# Binding an exposed strand and its hydrophobic flank on a thioesterase domain

A strand at a protein's surface offers backbone hydrogen bonds, but water satisfies these too, so a binder must also suit the side chains around it. The target here, a thioesterase domain-containing protein from unclassified Desulfobacterales, presented a strand of mixed acidic, aromatic and aliphatic residues beside a hydrophobic patch. All structures and outcomes below came from computational prediction rather than measurement, and real binding may differ.

Target sequence: MDGFKTRRVIRLKETDGAGVIFFVNYFAFAHETYELFMEEIGYSLGRIIQQESFLLPIVHAESDYHRMLKLEDSITIVLNVSRIGRTSFTVVYDYFLEDEELAATVKTVHVCVDKTTLKKRPIPEELRQALEEYEKA

Starting binder, 71 residues: SNFSLRLVIDFDENGNPVARIEELKSDNPEAQEKADKIMERYREKSKEGPVSIEEAAKYIEEFQSVFARAS

Here is the predicted structure of the unmutated complex.
């Protein structure tokens, strides 16, 4: 599995009374993975908010689910960039169980906007180049 | 048993997230029958306007409960 990876174990607070993951936690896990990824490539969300002239809001998400995640399941979340446009990019998060079975996929579309005007703007060249290192052909 | 669930999240003109449930499928016929009833209620609710993420999550959690029992 190529891409940026995080690992986690499903904990009790993330599950209902039967030990099945609350649905909202799929997106929470994706967002945590995104935060770590952006930090790894030099564009932590804190840096973007405090220092950069742009923001990267999510404007669309899709998700597909195939296996229930349950208390004490170990998963690897693999992040890849599926496409990079002029002002937008798509991030794909694949959730693998220990046996490499795909349990879920989350996709998010991010748009680069000027922090003050909130109008679309081109992805900064340095950021684009960093994202390209994770682009899956 | 295997299942397939597809969710799409978009944002309305005010920037609020809205959700659509596009697929609830199971290879278990009893689970599929229950999933169809959930989808019927969702579609009726969605006629009244966009469904929030919180509302969509309730339908999805009900769906997950159906498949947990079928498994």
């Amino acid at each position: 599995m190529d891409g940026f990876k995080t690992r986690r174990v499903i904990r009790l607070k993330e599950t209902d009374g039967a030990g099945v993951i609350f649905f909202v936690n799929y997106f929470a896990f994706a967002h945590e993975t995104y935060e770590l990824f952006m930090e790894e490539i030099g564009y932590s969300l804190g840096r973007i908010i405090q220092q950069e002239s742009f923001l990267l809001p999510i404007v669309h998400a899709e998700s597909d689910y195939h296996r229930m995640l349950k208390l004490e399941d170990s998963i690897t979340i693999v992040l890849n960039v599926s496409r990079i446009g002029r002002t937008s990019f798509t991030v794909v998060y694949d959730y693998f169980l220990e046996d490499e079975e795909l349990a879920a996929t989350v996709k998010t579309v991010h748009v680069c906007v000027d922090k003050t005007t909130l109008k679309k703007r081109p992805i900064p060249e340095e950021l684009r180049q960093a994202l390209e290192e994770y682009e899956k052909a | 048993s295997n299942f397939s669930l597809r969710l799409v999240i978009d944002f309305d003109e005010n920037g609020n997230p809205v959700a659509r449930i596009e697929e609830l499928k199971s290879d278990n016929p009893e689970a599929q029958e229950k999933a169809d009833k959930i989808m019927e209620r969702y579609r009726e609710k969605s006629k009244e306007g966009p469904v929030s993420i919180e509302e969509a999550a309730k339908y999805i959690e009900e769906f997950q409960s159906v498949f947990a029992r079928a498994s």

In the starting model, the binder's first strand paired with the target strand, its L5, L7 and I9 making backbone hydrogen bonds to target Y65, S63 and A61, respectively. The binder's second helix lay against target F23 and M68. A script chose the mutations, all of them in the binder, and each variant was built on the running best and compared with it.

## The paired strand

Following R6E/L7S/D10E/F11I, the complex was predicted to be far less stable. No reliable pose emerged, so the new contacts were unknown. Binder R6 had formed salt bridges with target E62 and D64, and binder L7 had rested on target F23 and F27. Placing an acid beside acids and shrinking a hydrophobic side chain were both plausible costs, but neither was tested alone.

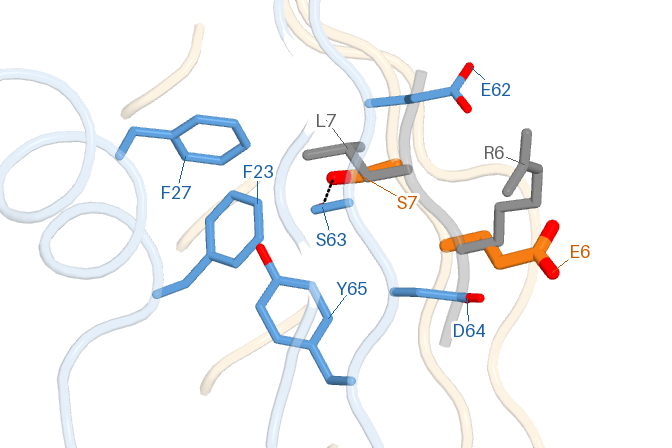
L7S and R6E near target F23, F27, E62 and D64, with old side chains in gray, new ones in orange and target residues in blue. Throughout, dashed lines are the polar contacts of just the one model drawn; only those that persist from model to model count as bonds in the text.

When F3I/L5Y/F11I/A68F was introduced, the computed verdict for binding was impairment. Binder F3 had spanned target Y65, H66, R67 and M68, whereas isoleucine reached only M68, and binder I11 kept target V59 but lost I58. New packing by binder Y5 on target F23, and by binder F68 on target A18 and V20, apparently did not compensate.

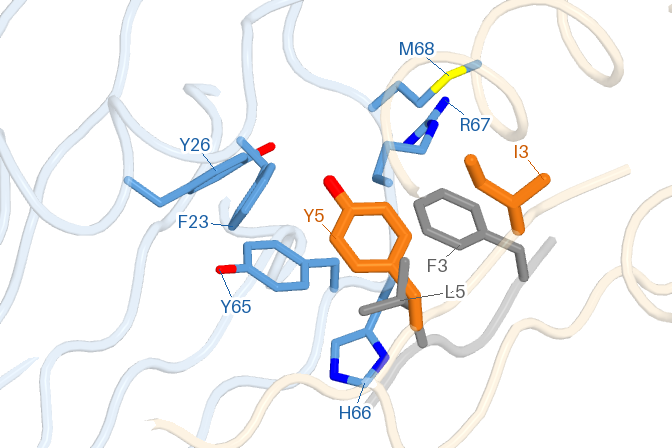
L5Y and F3I with target F23, Y65, H66, R67 and M68.

The L5P/V8F/F11W/A68G variant was set against the running best, and its predicted binding was inferior. Proline has no amide hydrogen, and binder P5 lost both the backbone bond and most of the packing that leucine had made with target Y65. Binder F8 settled on target H60 and E62, while binder W11 spread across target I58 to A61 and gained a backbone bond to V59. Interrupted pairing, or a helix loosened by glycine, may have outweighed these additions.

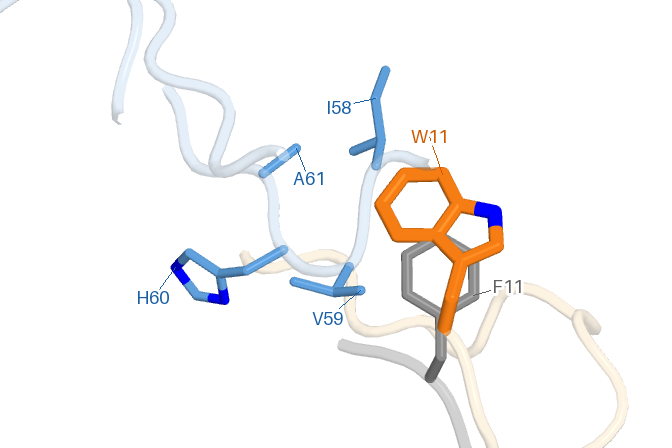
F11W with target I58, V59, H60 and A61.

The L7H variant's modelled grip on the target was looser than before. Histidine kept the backbone bond to target S63 and the contact with F23, but no longer packed on F27. A polar ring was probably a poor substitute for leucine beside these two target phenylalanines.

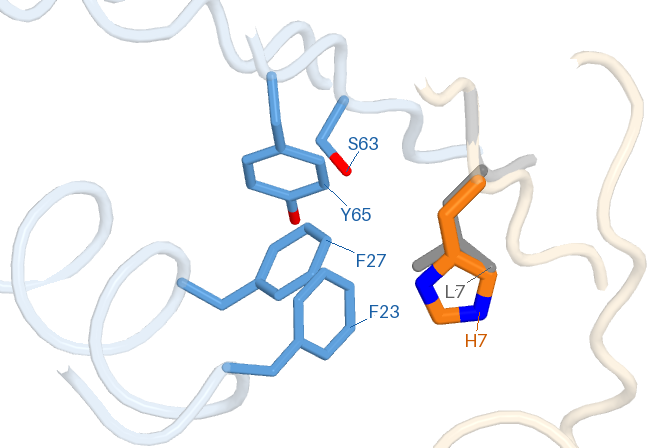
L7H with target F23, F27, S63 and Y65.

As far as predicted binding went, R6Y was detrimental. Tyrosine lay against target E62 and D64 and hydrogen-bonded to E62, but could not reproduce the arginine's salt bridges. Although binder L5 and V8 gained packing on target F23 and H60, respectively, the acidic pair seemed to prefer a positive charge. The starting design remained the running best.

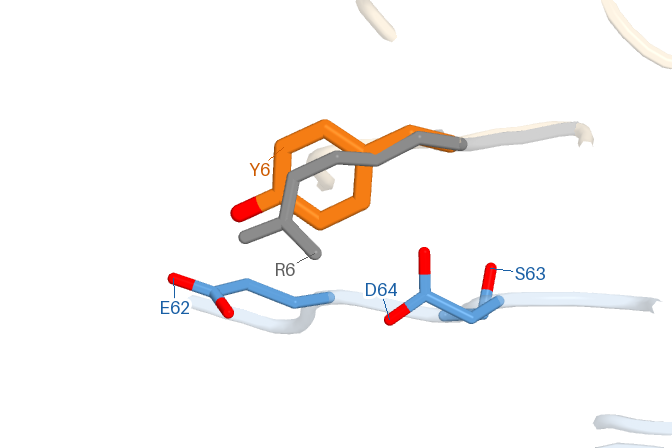
R6Y with target E62, S63 and D64.

## The second helix and the strand alongside it

After Q64F, the complex was computed to be more stable. From the binder's second helix, glutamine had packed only on target M68, while phenylalanine also reached V20 and F23. A large nonpolar ring presumably covered this hydrophobic patch more fully than an amide could. Q64F was carried forward.

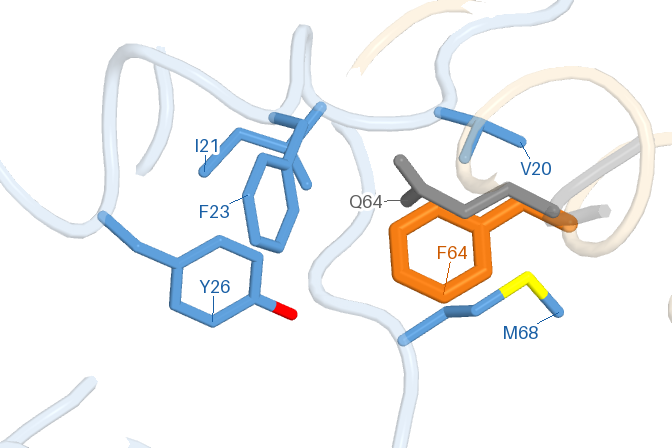
Q64F with target V20, F23, Y26 and M68.

With F3H/L5W/F11E/E61Y, the predicted verdict was severe impairment, and the binder could not be placed with confidence. The mutations altered hydrophobic contacts at both ends of the binder's strand and replaced its E61, which had packed on target F22 and F23 and hydrogen-bonded to the F23 backbone. Their separate effects could not be resolved.

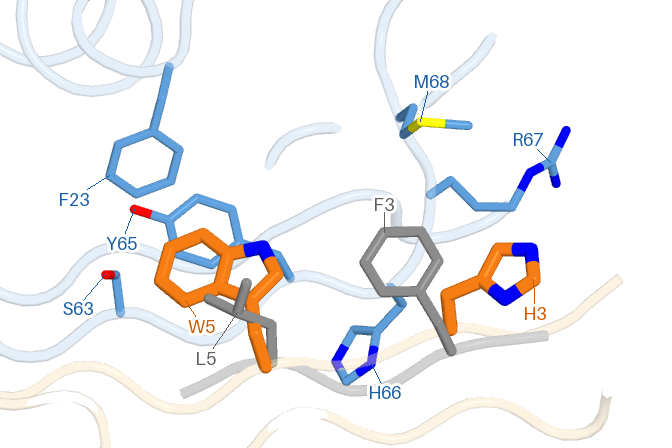
L5W and F3H, with the variant laid onto the earlier design's pose, near target F23, Y65, H66 and M68.

Set against the running best, L5F/F11Q/A57Y/A68L was far inferior in predicted binding. Binder F5 lost the backbone bond to target Y65 and lay instead on F23, F27 and S63, while binder I9 stopped packing on target A61 and binder Q11 only grazed target L118. Together these changes suggested that the strand had slipped out of register. In the helix, binder Y57 met target V24 rather than F23, and binder L68 took up target V20 as binder F64 lost it.

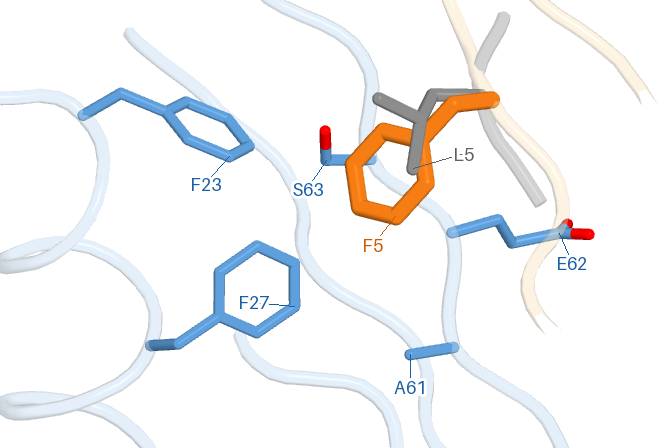
L5F, with the old binder laid onto the new pose, near target F23, F27 and S63.

## The margins of the interface

The S71Q variant's grip was predicted to be no tighter or looser than before. Neither serine nor glutamine at the binder's C-terminus made a persistent contact with the target in this background, consistent with a neutral exchange of polar residues. The mutation was not kept.

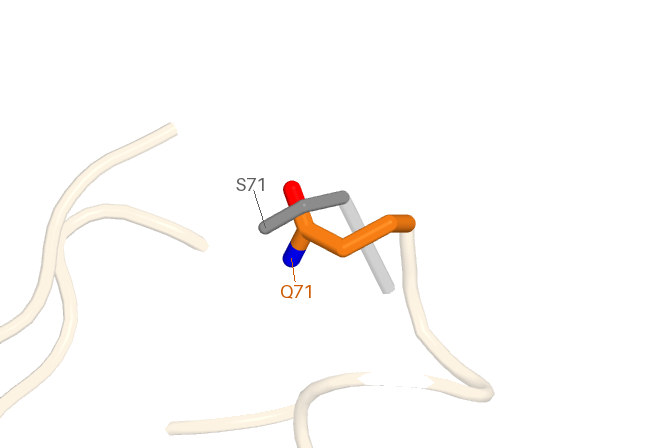
S71Q, with no target residue close enough to be drawn.

For computed binding, F11R was essentially neutral. Phenylalanine had packed on target I58 and V59, whereas arginine hydrogen-bonded to the I58 backbone. One kind of interaction seemed to substitute for the other at this end of the binder's strand. The running best retained F11.

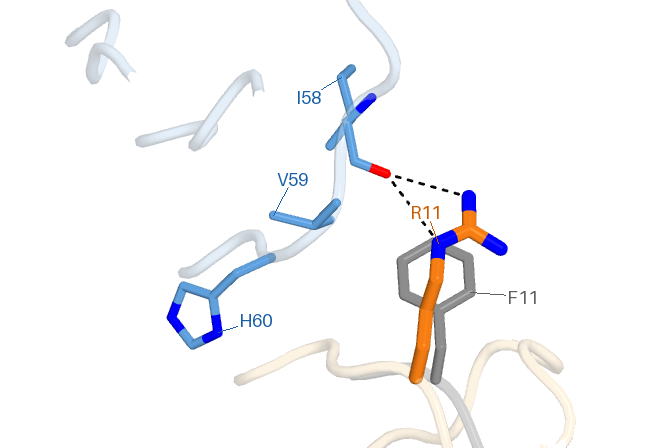
F11R with target I58, V59 and H60.

## The hydrophobic patch and the strand bordering it

Following F64V, the modelled complex was much less stable. Valine kept target M68 but fell short of V20 and F23. Binder A68 gained packing on target M68, but binder A57 lost target F23 and binder R6 no longer packed on target E62. Nonpolar character alone was evidently insufficient at binder position 64: reach probably mattered, as may valine's poor fit in helices.

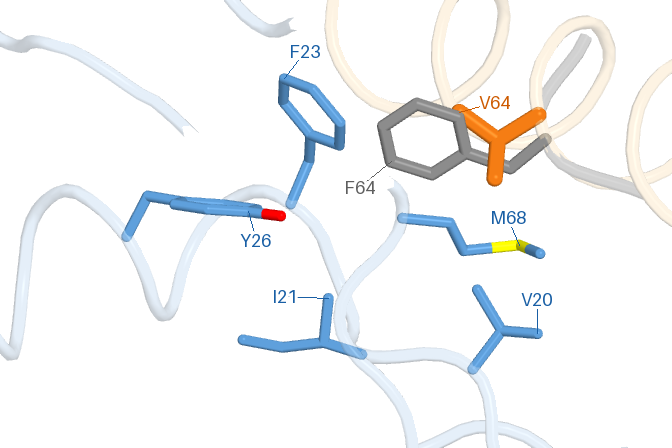
F64V with target V20, F23, Y26 and M68.

When I9Y/F11N/I60N/F64Q was introduced, the predicted result was a large impairment. Binder Y9 preserved the isoleucine's contacts, including packing on target F27 and A61, and binder N60 still met target F23. However, binder N11 merely brushed target V59, binder Q64 packed on target M68 alone, and binder L7 lost both target phenylalanines. Reversing Q64F probably contributed, along with the other polar replacements.

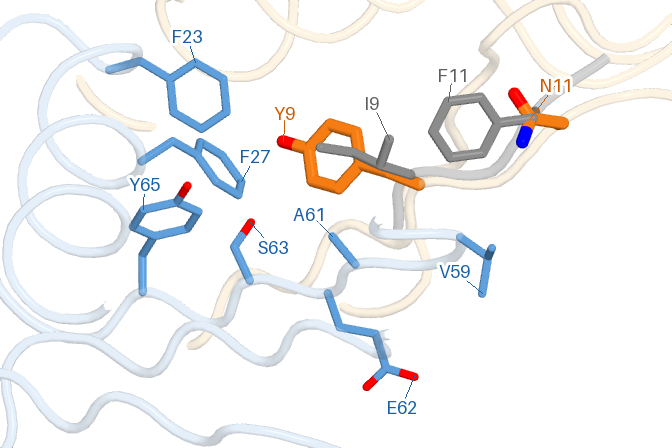
I9Y and F11N with target F23, F27, V59 and A61.

The S1Y/F3T/L5H/E61M variant was compared with the running best, and its computed binding was far inferior. No trustworthy pose was obtained. Binder S1 had scarcely touched target R67, so the likelier costs were the loss of binder F3 and L5 around target Y65, and of the hydrogen bond from binder E61 to the target F23 backbone, which methionine could not reproduce.

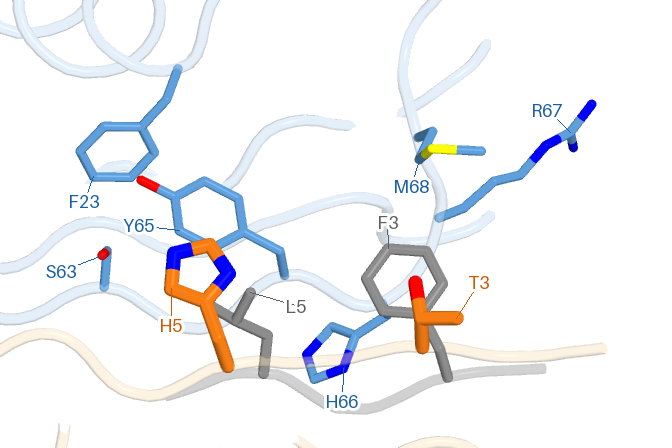
F3T and L5H near target F23, Y65, H66, R67 and M68.

The L5F variant's predicted grip was looser than before. Introduced alone, phenylalanine kept both the backbone bond and the packing with target Y65. The losses lay elsewhere: binder R6, A57 and F64 stopped packing on target E62, F23 and V20, respectively. The bulkier ring may have nudged both strand and helix from their positions.

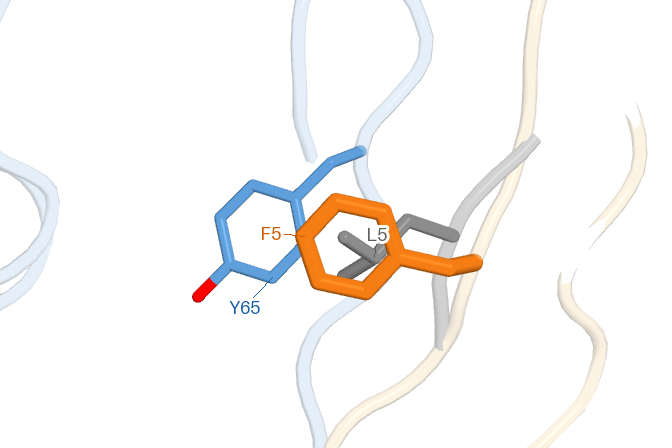
L5F with target Y65.

## The binder's helices and termini

As far as modelled binding went, Q32R was beneficial. This position in the binder's first helix had no lasting contact with the target before or after. Elsewhere, binder F3 and S4 gained hydrogen bonds to target H66, while binder R6, E61 and F64 lost packing on target E62, F23 and V20, respectively. The contacts did not clearly explain the gain, which may have been indirect. Q32R was carried forward.

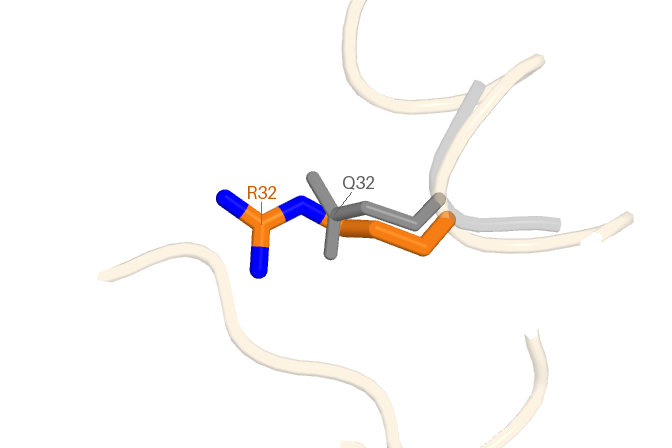
Q32R, with no target residue near enough to be drawn.

After S4A/I53L/F63L/S71Q, the complex was predicted to be more stable. Binder L53 reached target F23, which isoleucine had not. Binder S71, which in this background hydrogen-bonded to target K70, gave way to a glutamine that packed on target R67 and M68 and bonded to the M68 backbone. Binder A4 gave up the serine's bond to target H66, binder L7 lost target F27, and binder position 63 stayed off the target. No mutation could be credited individually, particularly as S71Q alone had earlier been neutral. All four were carried forward.

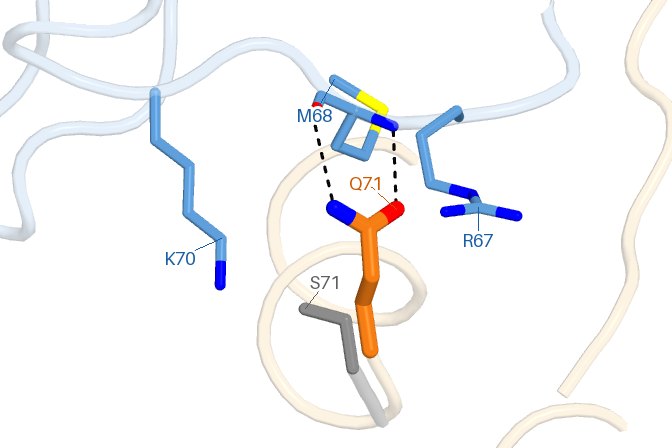
S71Q with target R67, M68 and K70.

## The helical face against target F23

With I60M, the computed verdict for binding was no appreciable change. Methionine maintained the isoleucine's packing on target F23 and extended to Y65. Either aliphatic side chain appeared adequate here, and the running best retained I60.

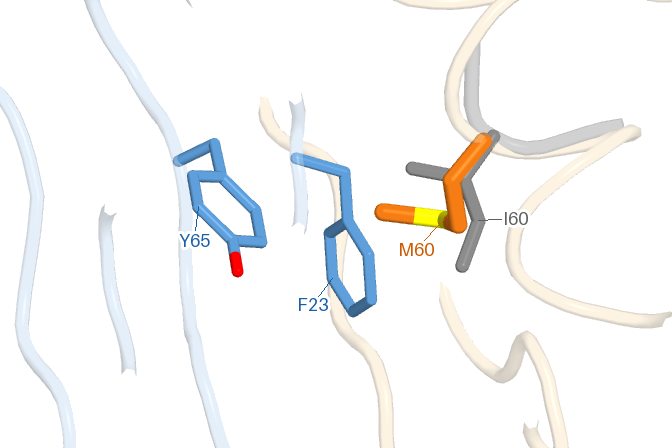
I60M with target F23 and Y65.

Set against the running best, F3R/L7F/A57K/E61Q was far inferior in predicted binding. Binder R3 formed a salt bridge with target D64 but abandoned Y65, R67 and M68. Binder F7 preserved the leucine's contacts, and binder Q61 added hydrogen bonds to target D16 and the I21 backbone. Binder K57 brought a charge up against target F23 and V24, and binder L53 lost target F23. The new polar interactions apparently did not repay the disturbed hydrophobic packing.

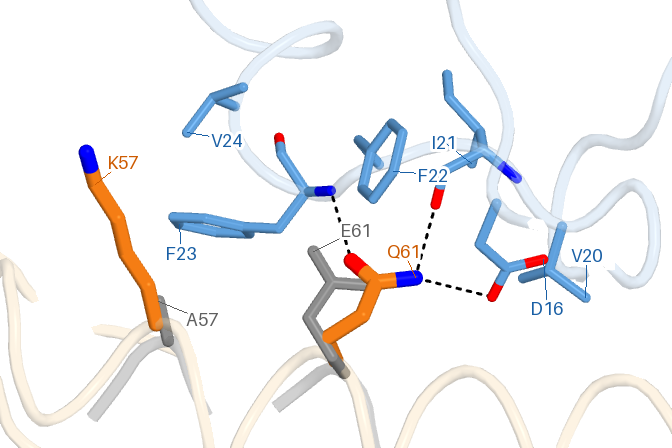
E61Q and A57K with target D16, I21, F22, F23 and V24.

The F64E variant's modelled grip was much looser than before. By this stage binder F64 packed on target F23, Y26, Y65 and M68. Glutamate kept F23 and M68 but lost both tyrosines, and it hydrogen-bonded to the target F23 backbone while binder E61 lost its own bond there. Reduced coverage and a carboxylate in nonpolar surroundings probably both contributed.

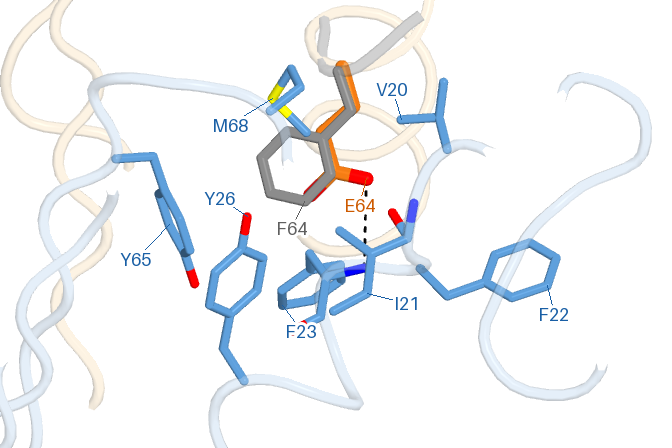
F64E with target F23, Y26, Y65 and M68.

## The complete interface

The best design overall carried S4A/Q32R/I53L/F63L/Q64F/S71Q. It was predicted to bind far better than the starting design, and its interface was modelled with confidence.

Final binder: SNFALRLVIDFDENGNPVARIEELKSDNPEAREKADKIMERYREKSKEGPVSLEEAAKYIEELFSVFARAQ

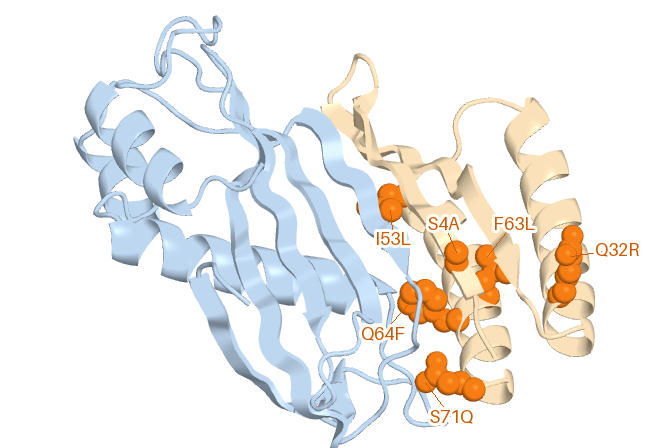
The whole final complex, with the target in pale blue, the binder in pale orange and side chains that differ from the start as orange spheres.

The predictions favored a binder strand held in register by backbone bonds from positions 5, 7 and 9 to target Y65, S63 and A61. Leucine was preferred over phenylalanine at binder position 5 and over histidine at 7, while arginine at 6 complemented target E62 and D64. Binder I9 covered target F27 and A61, and binder F3 spanned target Y65 to M68, although neither was mutated alone. Binder position 11 accepted phenylalanine or arginine.

On the helix, the predictions favored a large aromatic side chain at binder position 64, covering target F23, Y26, Y65 and M68. Binder L53, A57 and an aliphatic residue at 60 completed the packing around target F23, with binder E61 hydrogen-bonded to its backbone. Binder R32 helped for reasons that remained unclear.

Changes to avoid, on this computed evidence, were small or polar residues at binder position 64, a polar residue at 7, loss of the positive charge at 6, and a ring at 5. Additional contacts offered little protection when strand pairing or hydrophobic coverage was lost in the same variant.